# Changing a nanobody against Holliday junction resolvase

The target is Holliday junction resolvase from Helicobacter pullorum: MKITIENVNPPSINHYWLGNGYHRYISKKGIEFKRLLALKAKEAGAKLSNEQIKMQIIWSYKGNRRRDIDNILKPILDGLEGVCYHNDTQITTLQVQKILGTKDKLEIIITKLI

The starting nanobody is: QVQLVETGGGLVQAGGSLRLSCAASGSTFSIFRMGWFRQAPGKEREFVATIHTVTDNTYYADSVKGRFTISRDNGKNMVYLQMHSLKPEDTAIYYCAASFSNGRLTLENANYWGQGTQVTVSS

Predicted complex (target, then binder):
Amino acid sequence: MKITIENVNPPSINHYWLGNGYHRYISKKGIEFKRLLALKAKEAGAKLSNEQIKMQIIWSYKGNRRRDIDNILKPILDGLEGVCYHNDTQITTLQVQKILGTKDKLEIIITKLI
Amino acid sequence: QVQLVETGGGLVQAGGSLRLSCAASGSTFSIFRMGWFRQAPGKEREFVATIHTVTDNTYYADSVKGRFTISRDNGKNMVYLQMHSLKPEDTAIYYCAASFSNGRLTLENANYWGQGTQVTVSS
Repeated sequence: MKITIENVNPPSINHYWLGNGYHRYISKKGIEFKRLLALKAKEAGAKLSNEQIKMQIIWSYKGNRRRDIDNILKPILDGLEGVCYHNDTQITTLQVQKILGTKDKLEIIITKLI
Repeated sequence: QVQLVETGGGLVQAGGSLRLSCAASGSTFSIFRMGWFRQAPGKEREFVATIHTVTDNTYYADSVKGRFTISRDNGKNMVYLQMHSLKPEDTAIYYCAASFSNGRLTLENANYWGQGTQVTVSS
């Protein structure tokens, strides 16, 4: 299964969860990303299963913004939990690639492992 | 700040059917899971069913699978629990719950609760 989202930058984990020390919530931009990701996964034919999976994330970005590759992982994994898999413990292989390009694009490939 | 209001509870004979409704109002854009829990007298509140508000993916407790169906009204903040083949052990207060989480709805991750509606199944 392949999820493709054009013209998007995943939020950084540093700006995804907000709180005042007693209450934790998802930022407005985080909510928008999470909804978009769930919608695109549904359009790609996502179905929940208990199978182990391999996940490949290809993040293409434009410009000179410094973006740590690991800061975008938690928002993506959170956005797909309950949509593509029940729990992230089902992910036995995770590959992430960050590519400087001419446009912002996120591609997520989920493969069932036999 | 989400408010949940349940309706549709009542008394029904074993083998009968009921449909519960849960209306959500307020800042519902942030809600990714809605569902139902129930609490029988002297017992802990237990999970019944959940639905994802974007994908409509559903999940059921084993004790209700095949008898209960959770659904929602697209574009309206309504969630329904259609209950068939009711048993005396289904007697409980049924609570609607909502969560910011995509994952399975749990007691720990539920952010909002309704007041509950009584379901009583007589033998």

The site centres on a target helical stretch from Ile31 to Lys42, with Gly82 and Val83 in a nearby loop. The binder reaches it through CDR1 (around position 32), CDR2 (around 55) and CDR3 (around 102). All changes are in the binder, and numbering is sequential along each chain, not by an antibody scheme. Every structure and shift in binding is computed, with none confirmed by measurement.

## Alanine in place of Phe32, methionine in place of Val54

Would this variant outperform the starting design?

No, it is predicted to fall far short. Phe32 lies against target Ile31, Lys34 and Arg35, and Val54 against target Ala38 and Leu39. With both replaced, no reliable binding arrangement emerges.

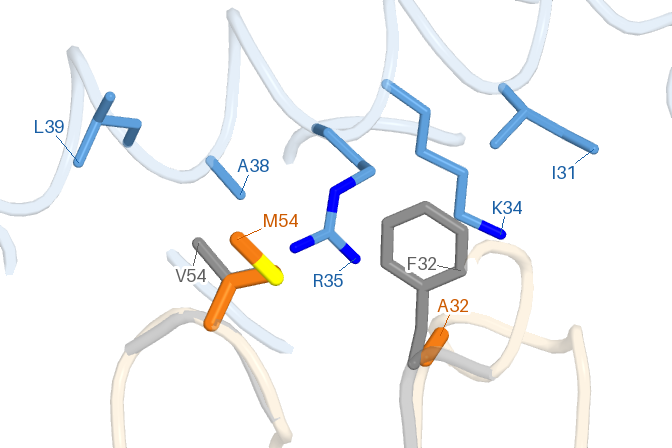
Ala32 and Met54 overlaid on the earlier pose by target Ile31, Arg35 and Ala38, with old side chains gray, new ones orange and the target blue. The close-ups each come from a single predicted structure, whose polar contacts are dashed; the text goes by what most predictions agree on, which may be fewer bonds.

## Aspartate in place of Phe32, tyrosine in place of Phe100

Is affinity gained or lost?

Predicted affinity drops sharply, and the binder cannot be placed with confidence. Aspartate may suit the target's positive Lys34 and Arg35 in charge, but probably cannot cover their hydrocarbon stems as a ring does.

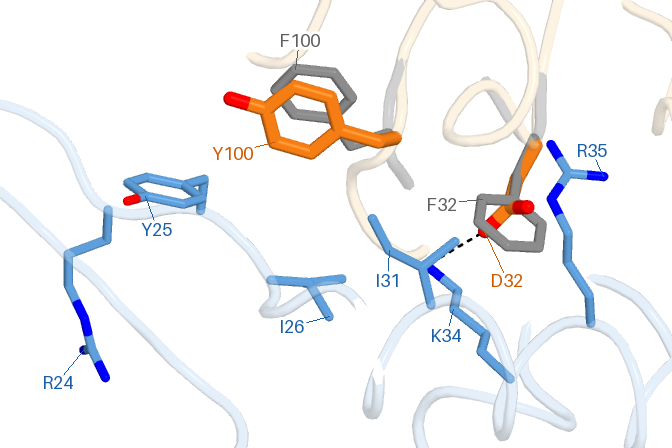
The changes to Asp32 and Tyr100, with target Tyr25, Lys34 and Arg35.

## Threonine in place of Phe32, histidine in place of Gly103

Gain, loss or wash?

A large predicted loss, with no dependable pose. Threonine offers less packing surface, while histidine may crowd target Glu81 and Gly82, which Gly103 only grazes.

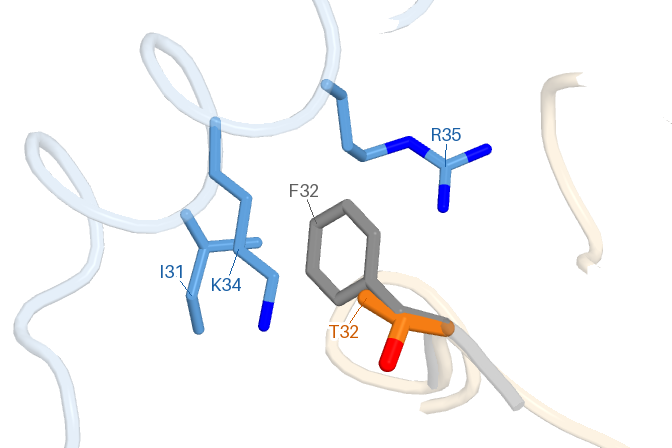
The change to Thr32, with target Ile31, Lys34 and Arg35.

## Tyrosine in place of Phe32, serine in place of Arg33

How does binding respond?

Modelled binding suffers badly, and the pose is uncertain. Tyrosine keeps a ring but adds a hydroxyl; serine removes the side chain that hydrogen-bonds to the target's Gly82 backbone. Either could contribute.

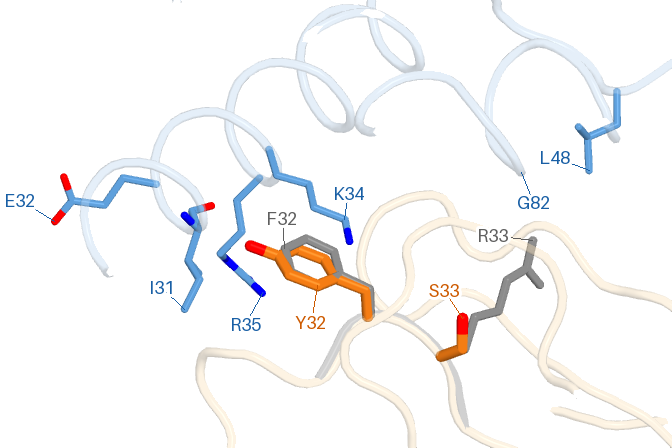
Tyr32 and Ser33 overlaid on the earlier pose by target Ile31, Arg35 and Gly82.

## Tyrosine in place of Phe29, histidine in place of Arg33

Would this pair beat the starting design?

No, a tie is predicted. Phe29 rests on target Ile31, Glu32 and Arg35; tyrosine keeps only the Ile31 packing and its own backbone's hydrogen bond to Arg35. His33 loses the bond to target Gly82, suggesting that bond is dispensable.

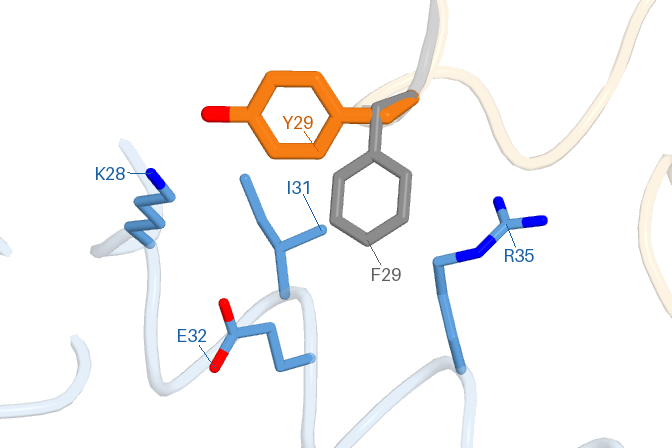
The change to Tyr29, with target Ile31, Glu32 and Arg35.

## Lysine in place of Tyr59, phenylalanine in place of Ser101

Does affinity rise or fall?

It is predicted to fall. Ser101 skims target Lys34, whereas Phe101 meets target Trp17, but binder Thr55 loses target Ala38. Neither residue at 59 makes lasting contact, so the cause is unclear.

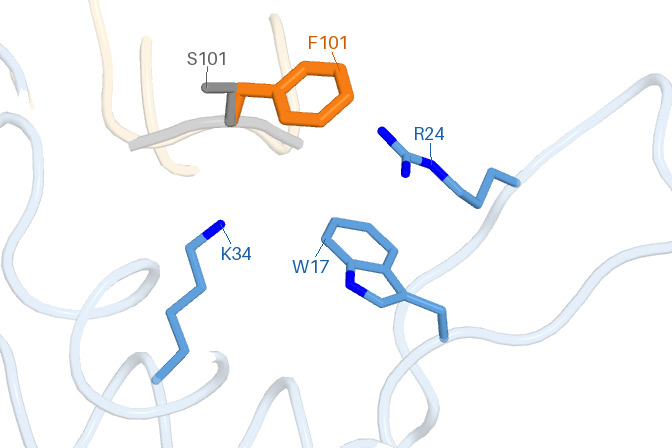
The change to Phe101, with target Trp17, Arg24 and Lys34.

## Leucine in place of Phe29, phenylalanine in place of Asp56

Better, worse or level?

Computed binding stays level. Leucine retains packing and the backbone hydrogen bond with target Arg35. Phe56 gives up the salt bridge to target Lys42, which therefore seems unnecessary.

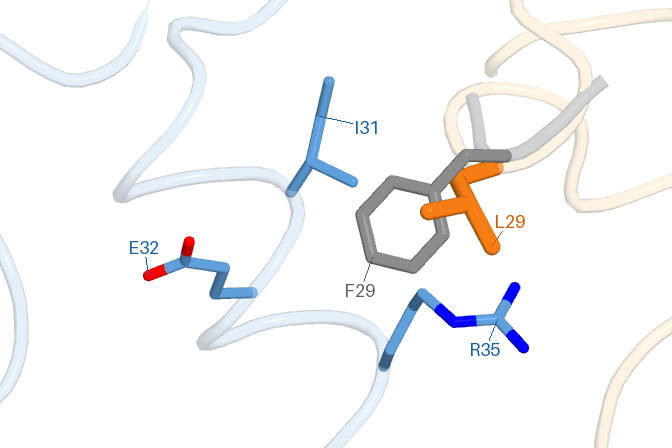
The change to Leu29, with target Ile31, Glu32 and Arg35.

## Glycine in place of Phe29, aspartate in place of Asn111

What is the effect on binding?

The prediction is unfavourable, with no trustworthy pose. Asn111 has no stable target contact, so losing the side chain at 29, and perhaps loosening CDR1, is the likelier cause.

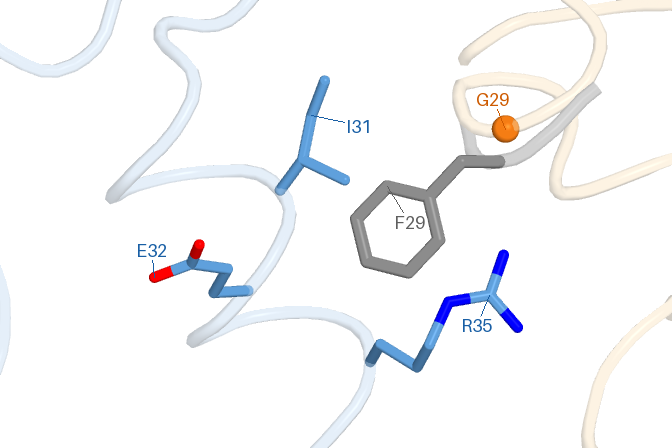
The change to Gly29, with target Ile31, Glu32 and Arg35.

## Serine in place of Thr55, asparagine in place of Asp56

Would this variant bind more tightly?

No, it is expected to match the start. Thr55's packing against target Ala38, Lys42 and Val83 fades, as does Asp56's salt bridge. A new hydrogen bond from binder Asn57 to the target's Gly82 backbone may compensate.

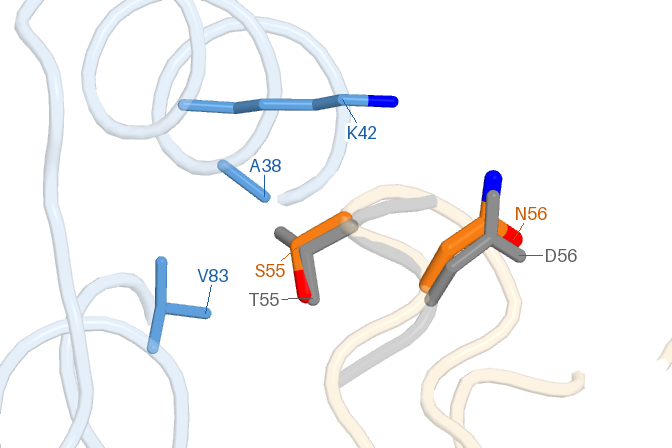
The changes to Ser55 and Asn56, with target Ala38, Lys42 and Val83.

## Phenylalanine in place of Thr53, tryptophan in place of Ser101

Does this pair add affinity or cost it?

It costs a great deal of predicted affinity, leaving the pose unresolved. The original small residues just brush target Arg35 and Lys34 respectively, and large rings may not fit.

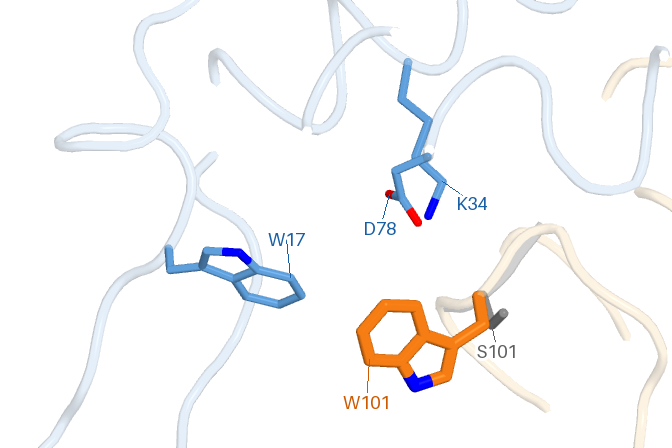
The change to Trp101, with target Trp17, Lys34 and Asp78.

## Leucine in place of Phe29, glycine in place of Arg104

Is this round a gain, a loss or a wash?

A predicted wash. Leu29 preserves the backbone hydrogen bond to target Arg35 despite losing packing, and Gly104 forfeits only a faint contact with target His86.

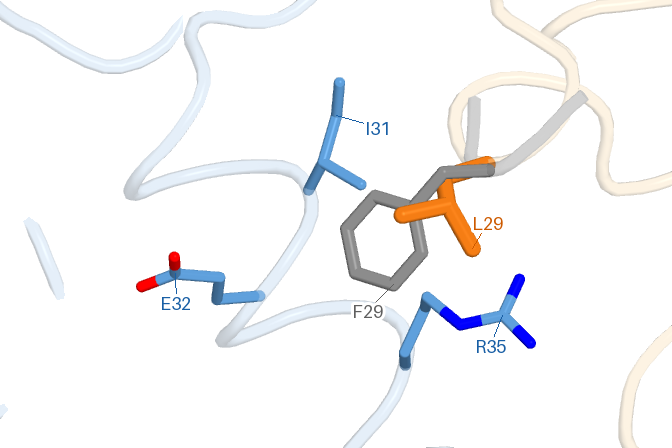
The change to Leu29, beside target Ile31, Glu32 and Arg35.

## Threonine in place of Phe100, leucine in place of Asn102

How does binding fare?

Far worse in the model, with no convincing pose. Phe100's backbone bonds to target Lys34, and Asn102 to the backbones of target Asp78 and Gly79. Leucine may bring unwelcome nonpolar bulk to that polar spot.

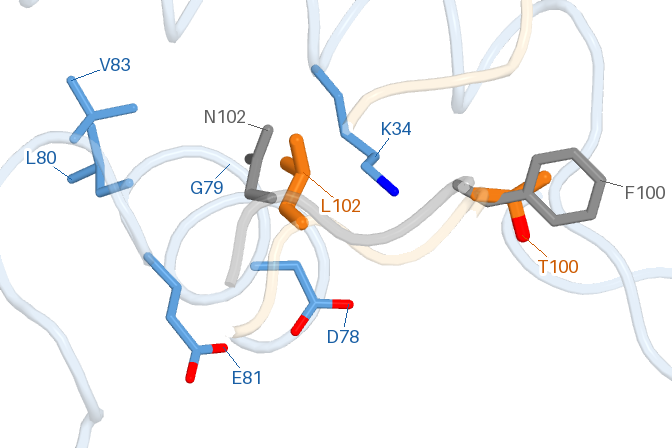
The changes to Thr100 and Leu102, with target Lys34, Asp78 and Gly79.

## Glutamine in place of Phe32, tyrosine in place of Arg33

Would these changes outdo the start?

No, predicted binding is much weaker and the placement unreliable. Since Arg33 is replaced earlier in a tie, suspicion falls on losing Phe32's packing against the target helix.

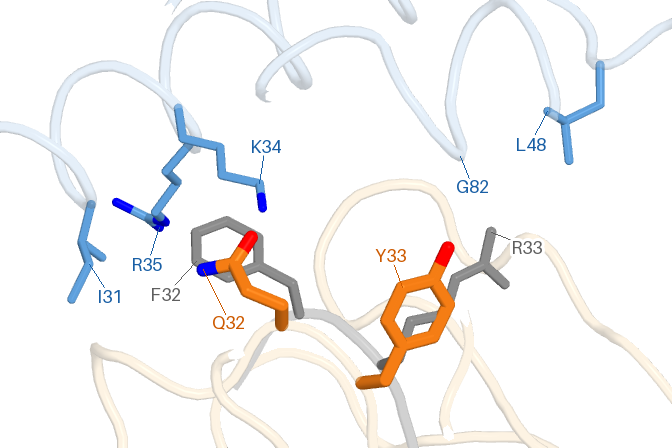
The changes to Gln32 and Tyr33, with target Ile31, Lys34, Arg35 and Gly82.

## Valine in place of Thr55, glycine in place of Asn102

Is affinity gained or lost here?

Predicted affinity rises greatly, making this the best design so far. Valine swaps a hydroxyl for a methyl, plausibly suiting target Ala38 and the stem of Lys42. Glycine surrenders Asn102's hydrogen bonds but may let the loops settle closer.

Binder His52 now packs against target Gly82, and Asn57 bonds to target Lys42 and the Gly82 backbone, while Phe29's backbone bond and Asp56's salt bridge disappear. Both changes carry forward, and neither can be credited alone.

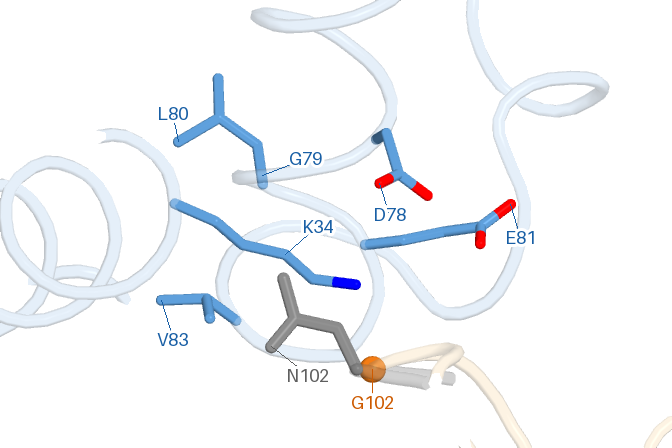
The change to Gly102, with target Lys34, Asp78, Gly79 and Glu81.

## Methionine in place of Phe29, glutamine in place of Tyr59

Up, down or level against the best design so far?

Predicted binding goes up, and both changes are kept. Position 29 shifts its packing from target Ile31 to Arg35, and Gln59 settles against target His86, which tyrosine hardly reaches. Flexible side chains may fit better at either spot.

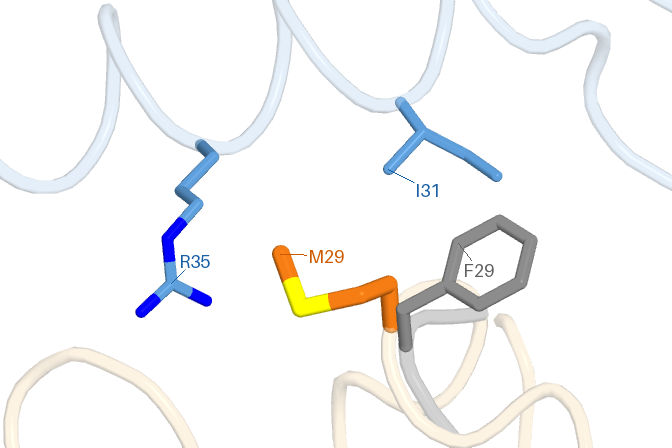
The change to Met29, with target Ile31 and Arg35.

## Glutamine in place of both Phe32 and Gly103

What does this do to binding?

Computed binding suffers severely. Gln32 hydrogen-bonds to target Lys34 and Gln103 to target Glu81, but position 32 stops covering target Ile31 and Arg35. Binder Asn57, Phe100 and Arg104 also lose target Leu48, Tyr25 and Asn50 respectively. The new bonds apparently cannot repay those losses.

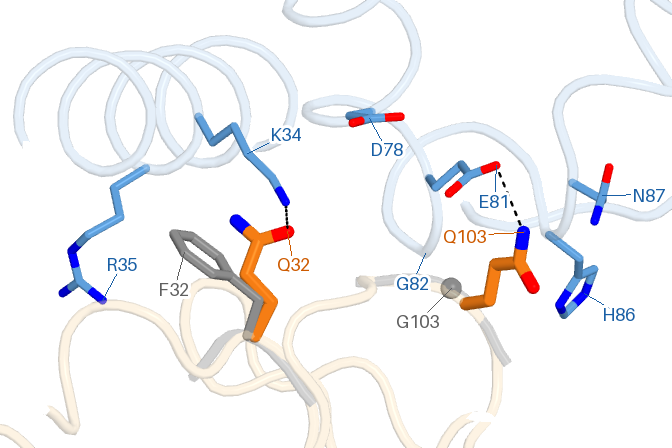
The changes to Gln32 and Gln103, with target Lys34, Arg35 and Glu81.

## Isoleucine in place of Val55, valine in place of Phe100

Would this variant surpass the best design so far?

No, they are predicted to tie, so it is not kept. Isoleucine covers target Ala38, Lys42 and Val83 as valine does, adding a backbone bond to Lys42. Val100 loses target Tyr25 but retains its backbone bond to target Lys34.

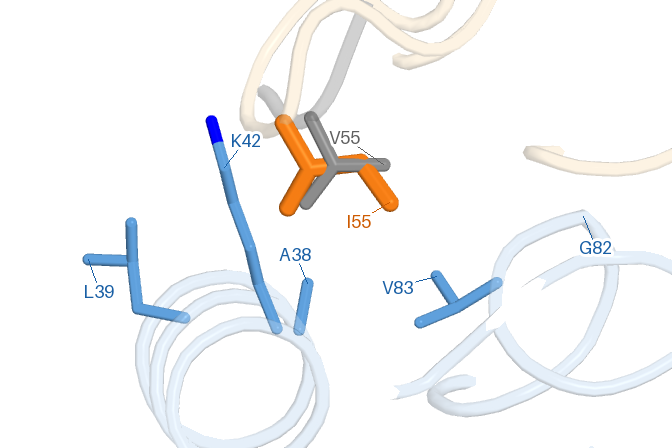
The change to Ile55, with target Ala38, Lys42 and Val83.

## Arginine in place of Val54, threonine in place of Val55

Does affinity grow or shrink?

It shrinks steeply in the prediction. Arg54 loses valine's packing against target Arg35, Ala38 and Leu39, and Thr55 holds only target Val83. A long positive side chain probably suits neither the nonpolar patch nor its positive neighbours.

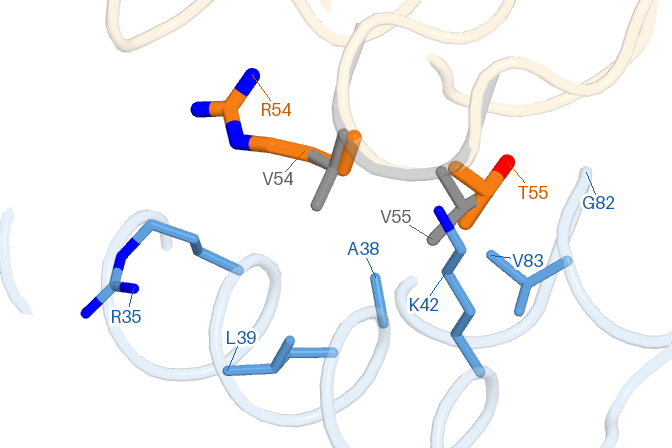
The changes to Arg54 and Thr55, with target Arg35, Ala38, Leu39 and Lys42.

## Tyrosine in place of Phe100, threonine in place of Ser101

Gain, loss or neither?

Neither, by prediction, so the best design so far stands. Tyrosine preserves the contacts with target Tyr25 and Lys34. Threonine turns a glancing contact with target Glu81 into a hydrogen bond, without evident benefit.

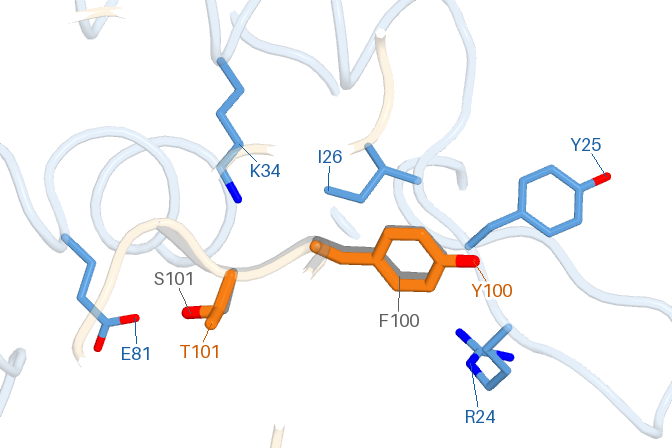
The changes to Tyr100 and Thr101, with target Tyr25, Lys34 and Glu81.

## What does this target want from a binder?

The best design overall carries Met29, Val55, Gln59 and Gly102, and is predicted to bind far better than the start, with a confidently modelled interface: QVQLVETGGGLVQAGGSLRLSCAASGSTMSIFRMGWFRQAPGKEREFVATIHTVVDNTQYADSVKGRFTISRDNGKNMVYLQMHSLKPEDTAIYYCAASFSGGRLTLENANYWGQGTQVTVSS

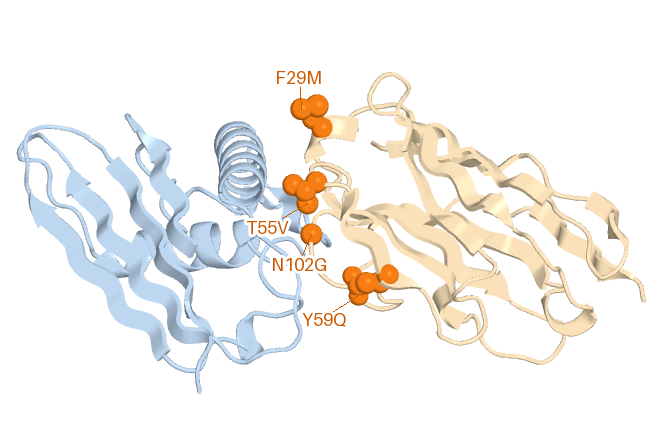
The final complex, with the target pale blue, the binder pale orange and changed side chains as orange spheres.

The predictions favour nonpolar packing along the target helix: Phe32 against target Ile31, Lys34 and Arg35, valine at 54, and valine or isoleucine at 55. They favour glycine at 102 together with Val55, and methionine at 29 together with glutamine at 59.

Around this core, binder His52 and Asn57 hold the target's Gly82 region, Gln59 and Arg104 meet target His86, and Phe100 lies against target Tyr25. Position 100 appears to tolerate tyrosine or valine, both keeping its backbone bond to target Lys34.

The predictions disfavour variants that replace Phe32, lengthen Val54, strip position 29 to glycine, put leucine at 102, enlarge Gly103 or add rings at 53 or 101. Each warning is an inference from paired changes. Overall, preserving close packing appears to matter more than adding hydrogen bonds or keeping the salt bridge.